# Designing a nanobody against a GST N-terminal domain-containing protein

The target is a GST N-terminal domain-containing protein from a Chloroflexota bacterium.

Target sequence: MALIMYSIPGCGTCARAKREMIAEEIDFEERNININEQWYQEAIKLAVTVPIFIHEDDRVEIGWRGDSGCLFQ

Starting nanobody, numbered sequentially along the chain: QVQLVESGGGLVQAGGSLRLSCAASGNLFNAYTMGWYRQTPGSQRELVATIEVRDGNFAGNTNYVDSVKGRFTISGDNAKNTVYLQMSSLKPEDTAVYYCNLTLTVPSTGRRYLYWGQGTQVTVSS

Predicted complex (target, then binder):
Amino acid sequence: MALIMYSIPGCGTCARAKREMIAEEIDFEERNININEQWYQEAIKLAVTVPIFIHEDDRVEIGWRGDSGCLFQ
Amino acid sequence: QVQLVESGGGLVQAGGSLRLSCAASGNLFNAYTMGWYRQTPGSQRELVATIEVRDGNFAGNTNYVDSVKGRFTISGDNAKNTVYLQMSSLKPEDTAVYYCNLTLTVPSTGRRYLYWGQGTQVTVSS
């Protein structure tokens, strides 16, 4: 049901997305791909940059409000 | 929603040719990028080729990974919203599952969405 966000510490786009979602009271589940191999394996099947969002309707979104994000592969 | 359907994969001898197709359907806007990626077991998905669509037309801006330059050609058919990958001079190392990809940018918000096909197997025998 919740928005899923794949992220990496040190990615400025990921940090901006988290700050703005928290400020706007958007619920999300963060998945740090640097500390969980299963989440890394999920992310590489989806995109080459973070953040990656999976919406409740299964759409996959990349980047955040004009920012293209950070390469992680 | 956007759906992608790949076809054209199969078994071919080294030196042979195949043409992959990817038909896109759904609410497509005037600008998006389609492409092909490939993946072998145990490896990350590798970009193969991309083509840009502008104003509903395949605009001819293409990009290829070095290992396929001169052998593979990406093209599109505006009327069918279909992209093709013409693969020639195939090598055993081209064996992979090939995935069609589409990156859609919503004009009003700038938000970008990715869509993937289910993949089509290409097997090149020596």

All structures and binding effects here are computed predictions that only experiments could confirm.

## Step 1: R111N

Q: What does R111N do in the binder's CDR3 loop?

A: It is predicted to diminish binding sharply. In the parent, the best design so far, R111 lies against target E61 and forms a salt bridge with it. Asparagine is shorter and uncharged, and the variant has no reliable modelled pose.

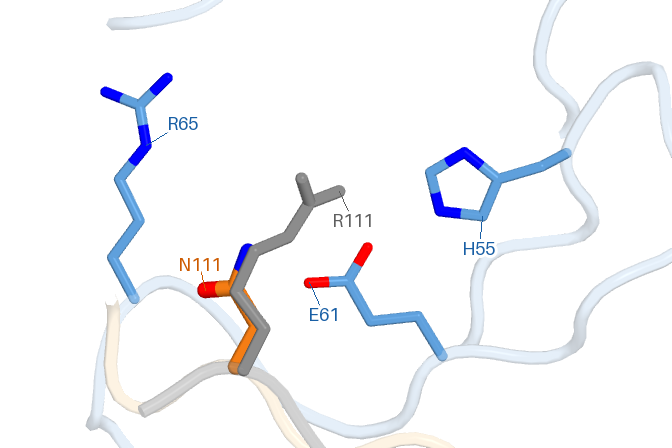
R111N near target H55, E61 and R65, with the old side chain gray, the new one orange and target residues blue. Only one of the repeated predictions is pictured each time, with dashes for its possible hydrogen bonds; some don't hold up in repeat predictions, and the text doesn't count them.

## Step 2: R111Y

Q: How does the larger residue in R111Y fare?

A: Predicted binding is greatly reduced, and the binder cannot be placed with confidence. Tyrosine offers packing surface but no positive charge for target E61, so bulk seems insufficient.

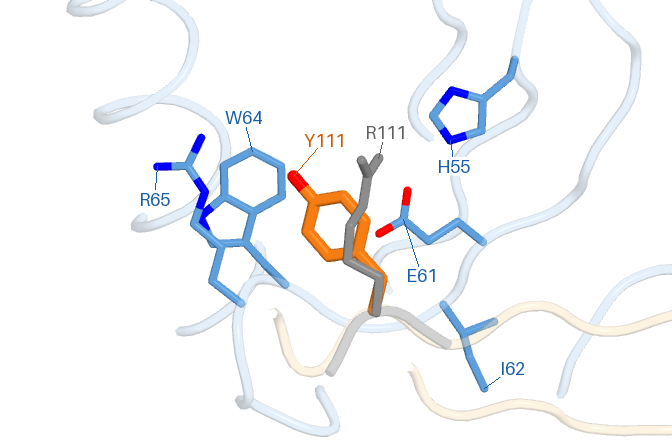
R111Y overlaid on the parent's pose, near target H55, E61 and R65.

## Step 3: R112L

Q: What about R112L, next along CDR3?

A: This is expected to hurt badly. Binder R112 packs against target I62, and their backbones share a hydrogen bond. Leucine could in principle do both, yet no dependable pose emerges, so these contacts do not explain the loss.

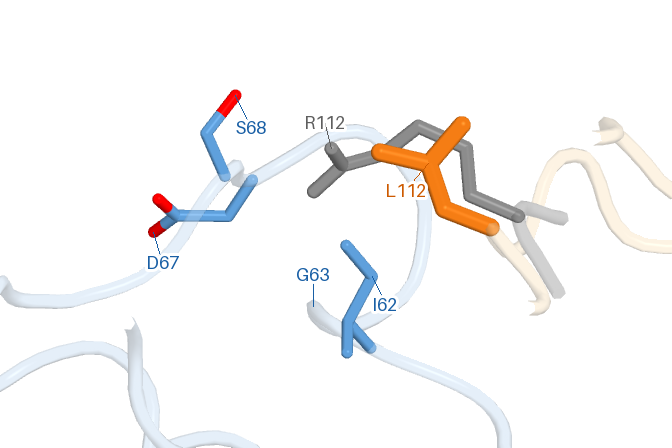
R112L overlaid on the parent's pose, near target I62 and S68.

## Step 4: R111Y, Y113F and Y115W

Q: What happens when R111Y, Y113F and Y115W enter CDR3 together?

A: Predicted binding is severely reduced, with no trustworthy pose. In the parent, binder Y113 rests on target R59 and E61, while binder Y115 only grazes R59. R111Y was very damaging alone, so the other substitutions cannot be judged.

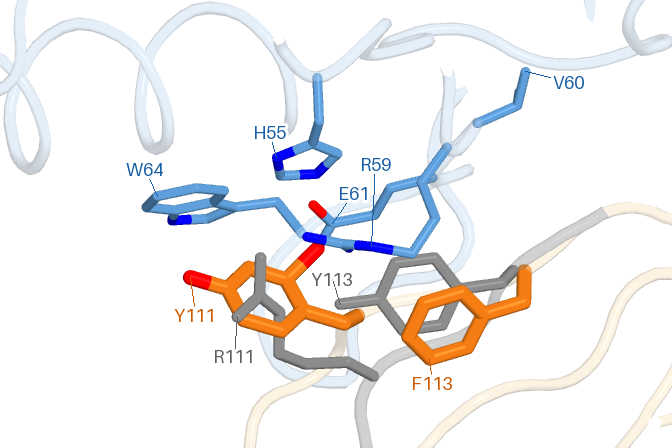
Y113F and R111Y near target H55, R59 and E61.

## Step 5: Y113H

Q: What does the smaller ring of Y113H do?

A: It is expected to hurt a great deal, and the placement becomes uncertain. Histidine is more polar than tyrosine and probably offers too little surface to cover target R59 and E61.

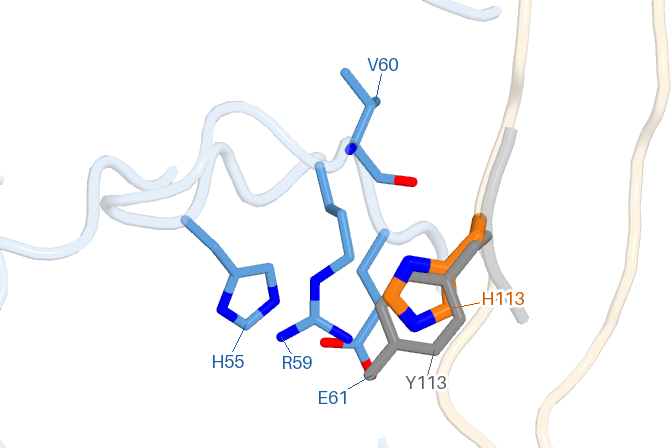
Y113H overlaid on the parent's pose, near target R59 and E61.

## Step 6: R111H

Q: How does R111H compare with the parent?

A: Predicted binding is much reduced, and no clear pose is found. Histidine is short and mostly uncharged at neutral pH, which likely makes it a poor partner for target E61.

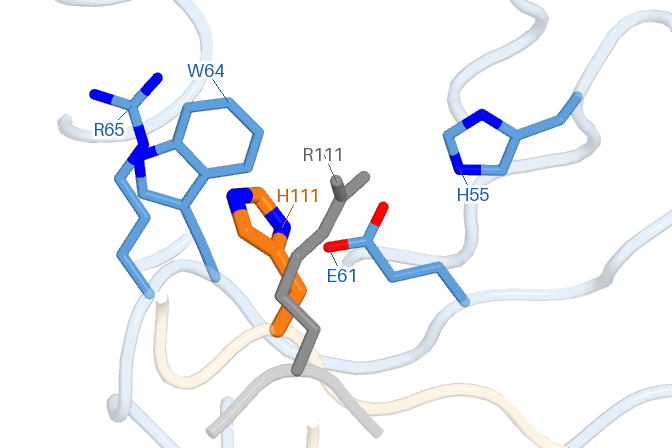
R111H near target H55, E61 and R65.

## Step 7: R112H

Q: What is the effect of R112H?

A: The substitution is predicted to diminish binding steeply, leaving the pose unresolved. Histidine retains the backbone groups that bond to target I62, so arginine's length or charge may also matter.

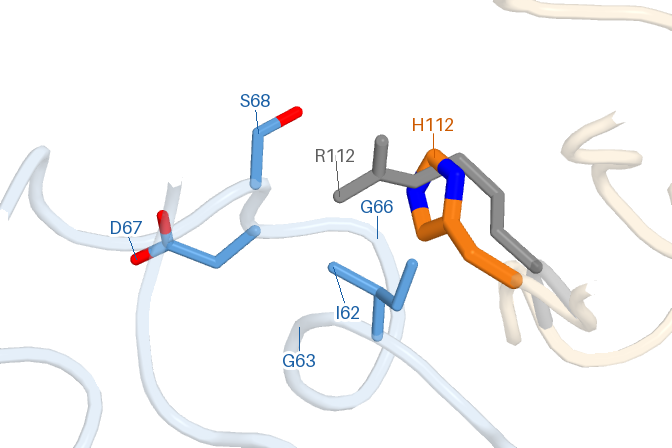
R112H near target I62, G66 and S68.

## Step 8: R111Q

Q: How does the long, polar side chain of R111Q fare?

A: It is expected to hurt heavily, again without a credible pose. Glutamine can form hydrogen bonds but no salt bridge. Every replacement tried here gives up a dependable positive charge, suggesting that pairing with target E61 is important.

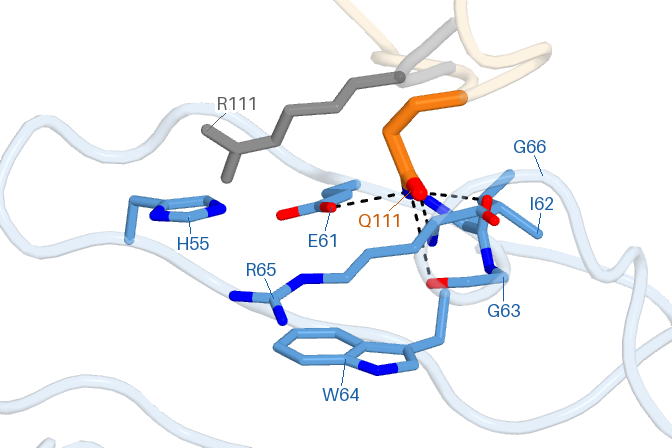
R111Q near target H55, E61 and R65.

## Step 9: Y113W

Q: What does the larger ring system of Y113W do?

A: It is predicted to boost binding. Binder W113 keeps tyrosine's contacts with target R59 and E61 and also reaches H55 and V60. Its broad indole ring plausibly covers these strand residues more fully. This variant becomes the parent.

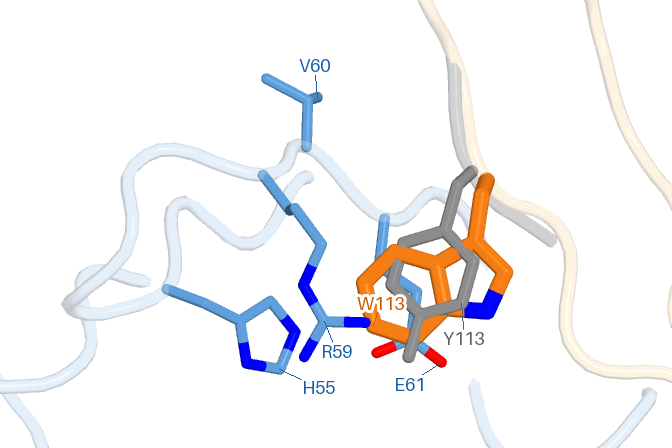
Y113W near target H55, R59, V60 and E61.

## Step 10: T33S

Q: What follows from T33S, which removes a methyl group in CDR1?

A: Predicted binding is improved, and T33S is carried forward. Neither residue steadily touches the target, so the effect is probably indirect.

Binder Y32 gains a hydrogen bond to target S68, while binder Q44 and T103 now pack against target K45 and I62, respectively. Packing is lost between binder Q1 and target R59, binder R112 and target I62, and binder L114 and target A47.

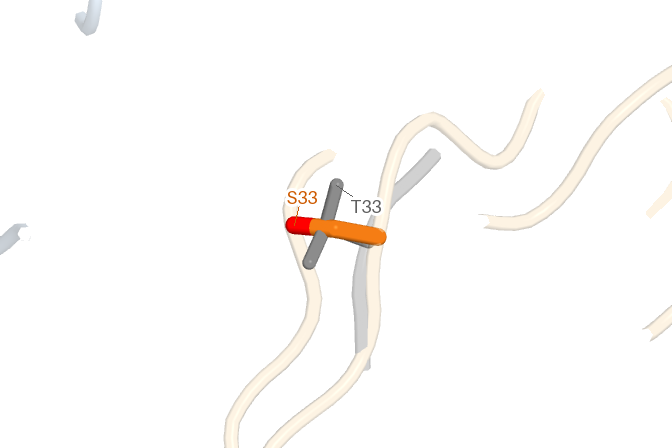
T33S, with the old binder overlaid on the new pose and no target residue close enough to draw.

## Step 11: F29S

Q: What about F29S, also in CDR1?

A: This is expected to hurt considerably. Neither residue has a steady target contact, but the contacts gained in step 10 disappear, and binder Q44 shifts to target I44. Phenylalanine may support the loop's shape in this parent.

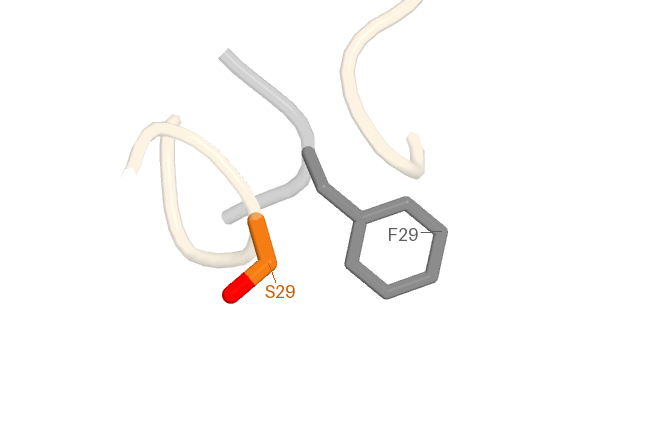
F29S, with the old binder overlaid on the new pose and no target residue close enough to draw.

## Step 12: G110Q

Q: What happens when G110Q adds a side chain in CDR3?

A: Predicted binding is reduced. Binder G110 makes a backbone hydrogen bond with target G66, whereas Q110 merely brushes R65 and G66. Glutamine appears to add little of use beside this target loop.

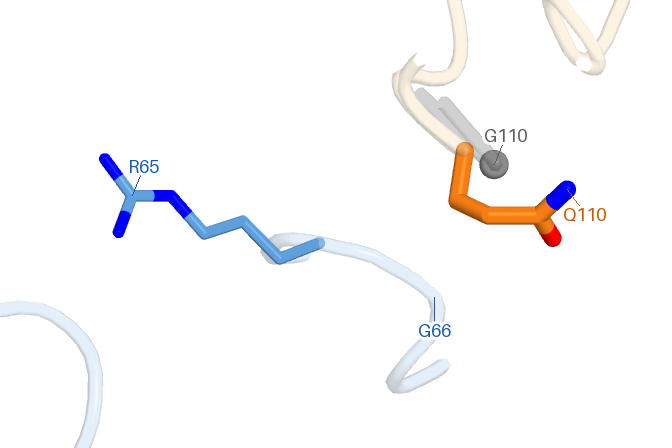
G110Q near target R65 and G66.

## Step 13: F29S, Y32F and G110Q

Q: How do F29S, Y32F and G110Q behave together?

A: The combination is predicted to diminish binding markedly. Binder S29 makes no steady contact, and F32 lacks the hydroxyl that bonded to target S68. Binder R112 trades a hydrogen bond to the backbone of target G66 for packing against I62 and S68.

This time binder Q110 keeps the backbone bond to target G66, so glutamine does not always break it. No single substitution can be blamed.

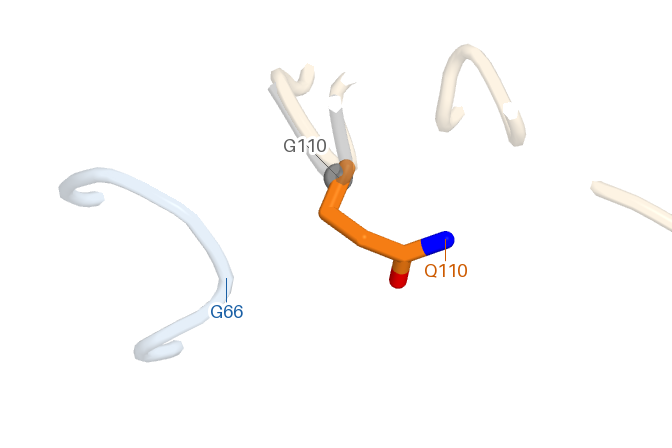
G110Q near target G66.

## Step 14: F29S, Y32F and T103G

Q: What if F29S and Y32F are joined by T103G in CDR3?

A: The set is expected to help, and all three substitutions enter the parent. Binder F32 gives up tyrosine's bond to target S68 and packs against hydrophobic I62, which binder position 103 no longer touches. S29 still has no steady contact.

In the binder's framework, Y37 now packs against target L46 and hydrogen-bonds to its backbone, and E46 meets target K45. Binder R112 loses hydrogen bonds to target G66 and S68.

Removing threonine may make room for F32, though no variant isolates T103G. The effect of F29S apparently depends on its context.

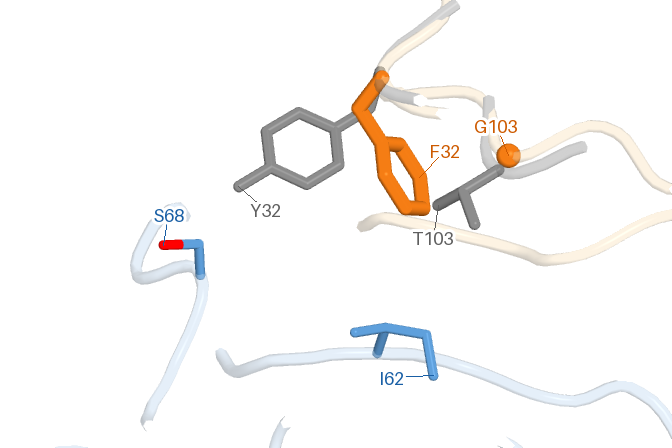
Y32F and T103G near target I62 and S68.

## Step 15: G110Y

Q: What does an aromatic ring do in G110Y?

A: Predicted binding is essentially unchanged, and the parent keeps glycine. Binder Y110 loses the backbone bond to target G66 and only skims that residue. The bond thus seems dispensable here, and its loss alone may not explain step 12.

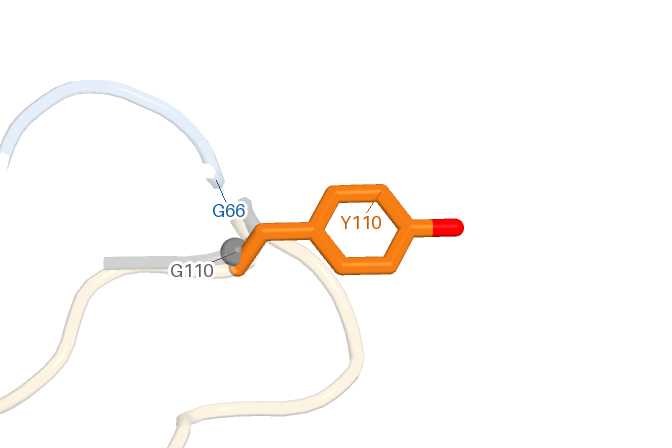
G110Y near target G66.

## Step 16: W113Q

Q: How does W113Q in CDR3 fare?

A: It is predicted to diminish binding drastically, with no convincing pose. Flexible, polar glutamine probably cannot replace the flat surface that tryptophan lays across target H55, R59, V60 and E61.

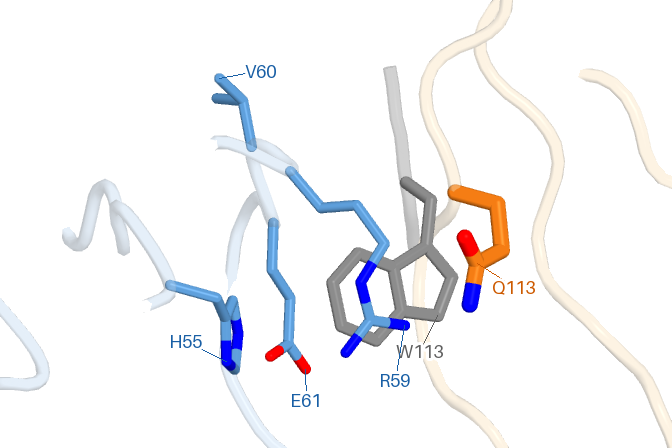
W113Q overlaid on the parent's pose, near target H55, R59, V60 and E61.

## Step 17: R112P

Q: What comes of placing proline in CDR3 with R112P?

A: Predicted binding is far weaker, and the pose is in doubt. Binder R112 now rests on target S68 and still pairs with the backbone of I62. Proline lacks an amide hydrogen and could disrupt that pairing, but leucine and histidine also fared badly, so losing arginine may be enough.

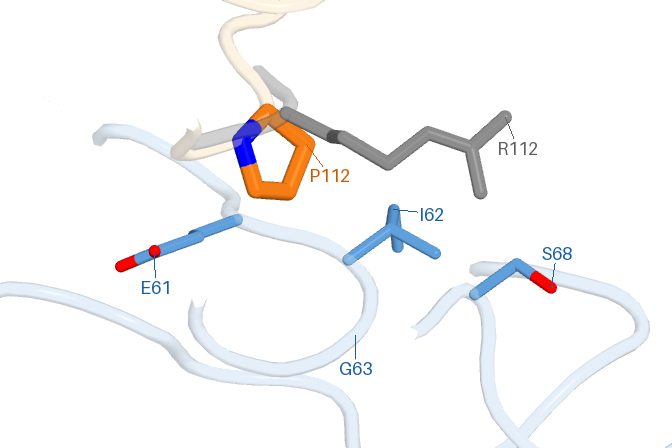
R112P overlaid on the parent's pose, near target I62 and S68.

## Step 18: F32W, R112L and W113Y

Q: What is the combined effect of F32W, R112L and W113Y?

A: They are expected to hurt greatly, and no pose can be trusted. R112L was damaging in an earlier parent, and W113Y reverses a favorable substitution. Whether binder W32 could match phenylalanine against target I62 remains unknown.

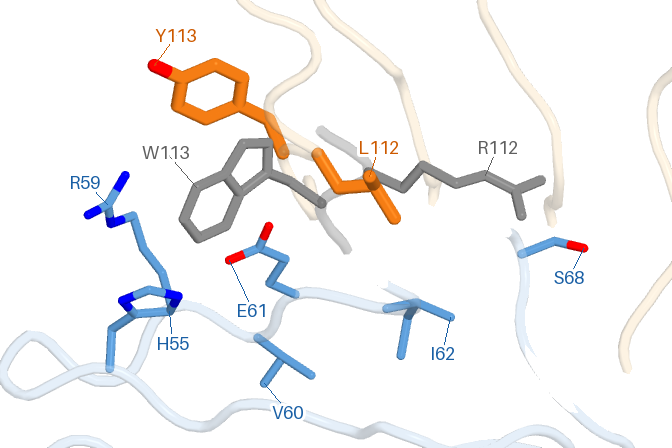
R112L and W113Y overlaid on the parent's pose, near target R59, E61, I62 and S68.

## What this target wants

The best design comes from step 14 and carries F29S, Y32F, T33S, T103G and Y113W. Its modelled interface is confident, and its predicted binding is much improved over the start.

Final sequence: QVQLVESGGGLVQAGGSLRLSCAASGNLSNAFSMGWYRQTPGSQRELVATIEVRDGNFAGNTNYVDSVKGRFTISGDNAKNTVYLQMSSLKPEDTAVYYCNLGLTVPSTGRRWLYWGQGTQVTVSS

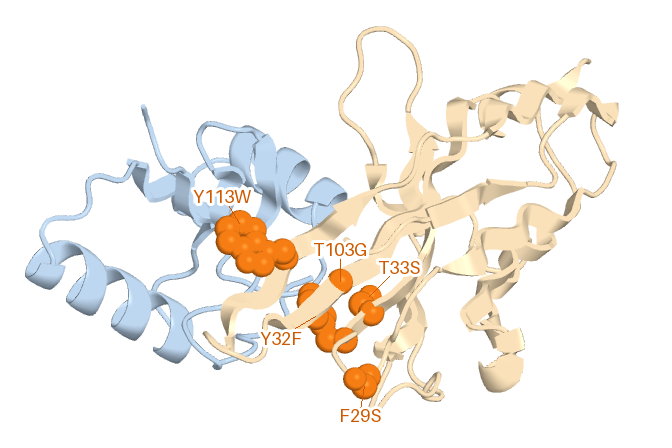
The final complex, with the target pale blue, the binder pale orange and side chains that differ from the start as orange spheres.

The predictions favor a CDR3 that runs along a target strand, with binder R112 and L114 making backbone hydrogen bonds to target I62 and V60. They favor arginine at binder position 111, opposite target E61, and also at 112, for less clear reasons. Position 113 suits a large aromatic residue, preferably tryptophan, across target H55, R59, V60 and E61.

Hydrophobic binder residues cover target V60 (L114 and W116) and I62 (F32 and L114). The framework holds a target helix, with binder Y37 on L46 and binder Q44, E46 and L47 at K45, although these framework positions are untested.

The predictions argue against replacing either arginine, putting histidine or glutamine at binder position 113, or using glutamine at 110. They favor serine at binder position 33, but support F29S only in combination with Y32F and T103G.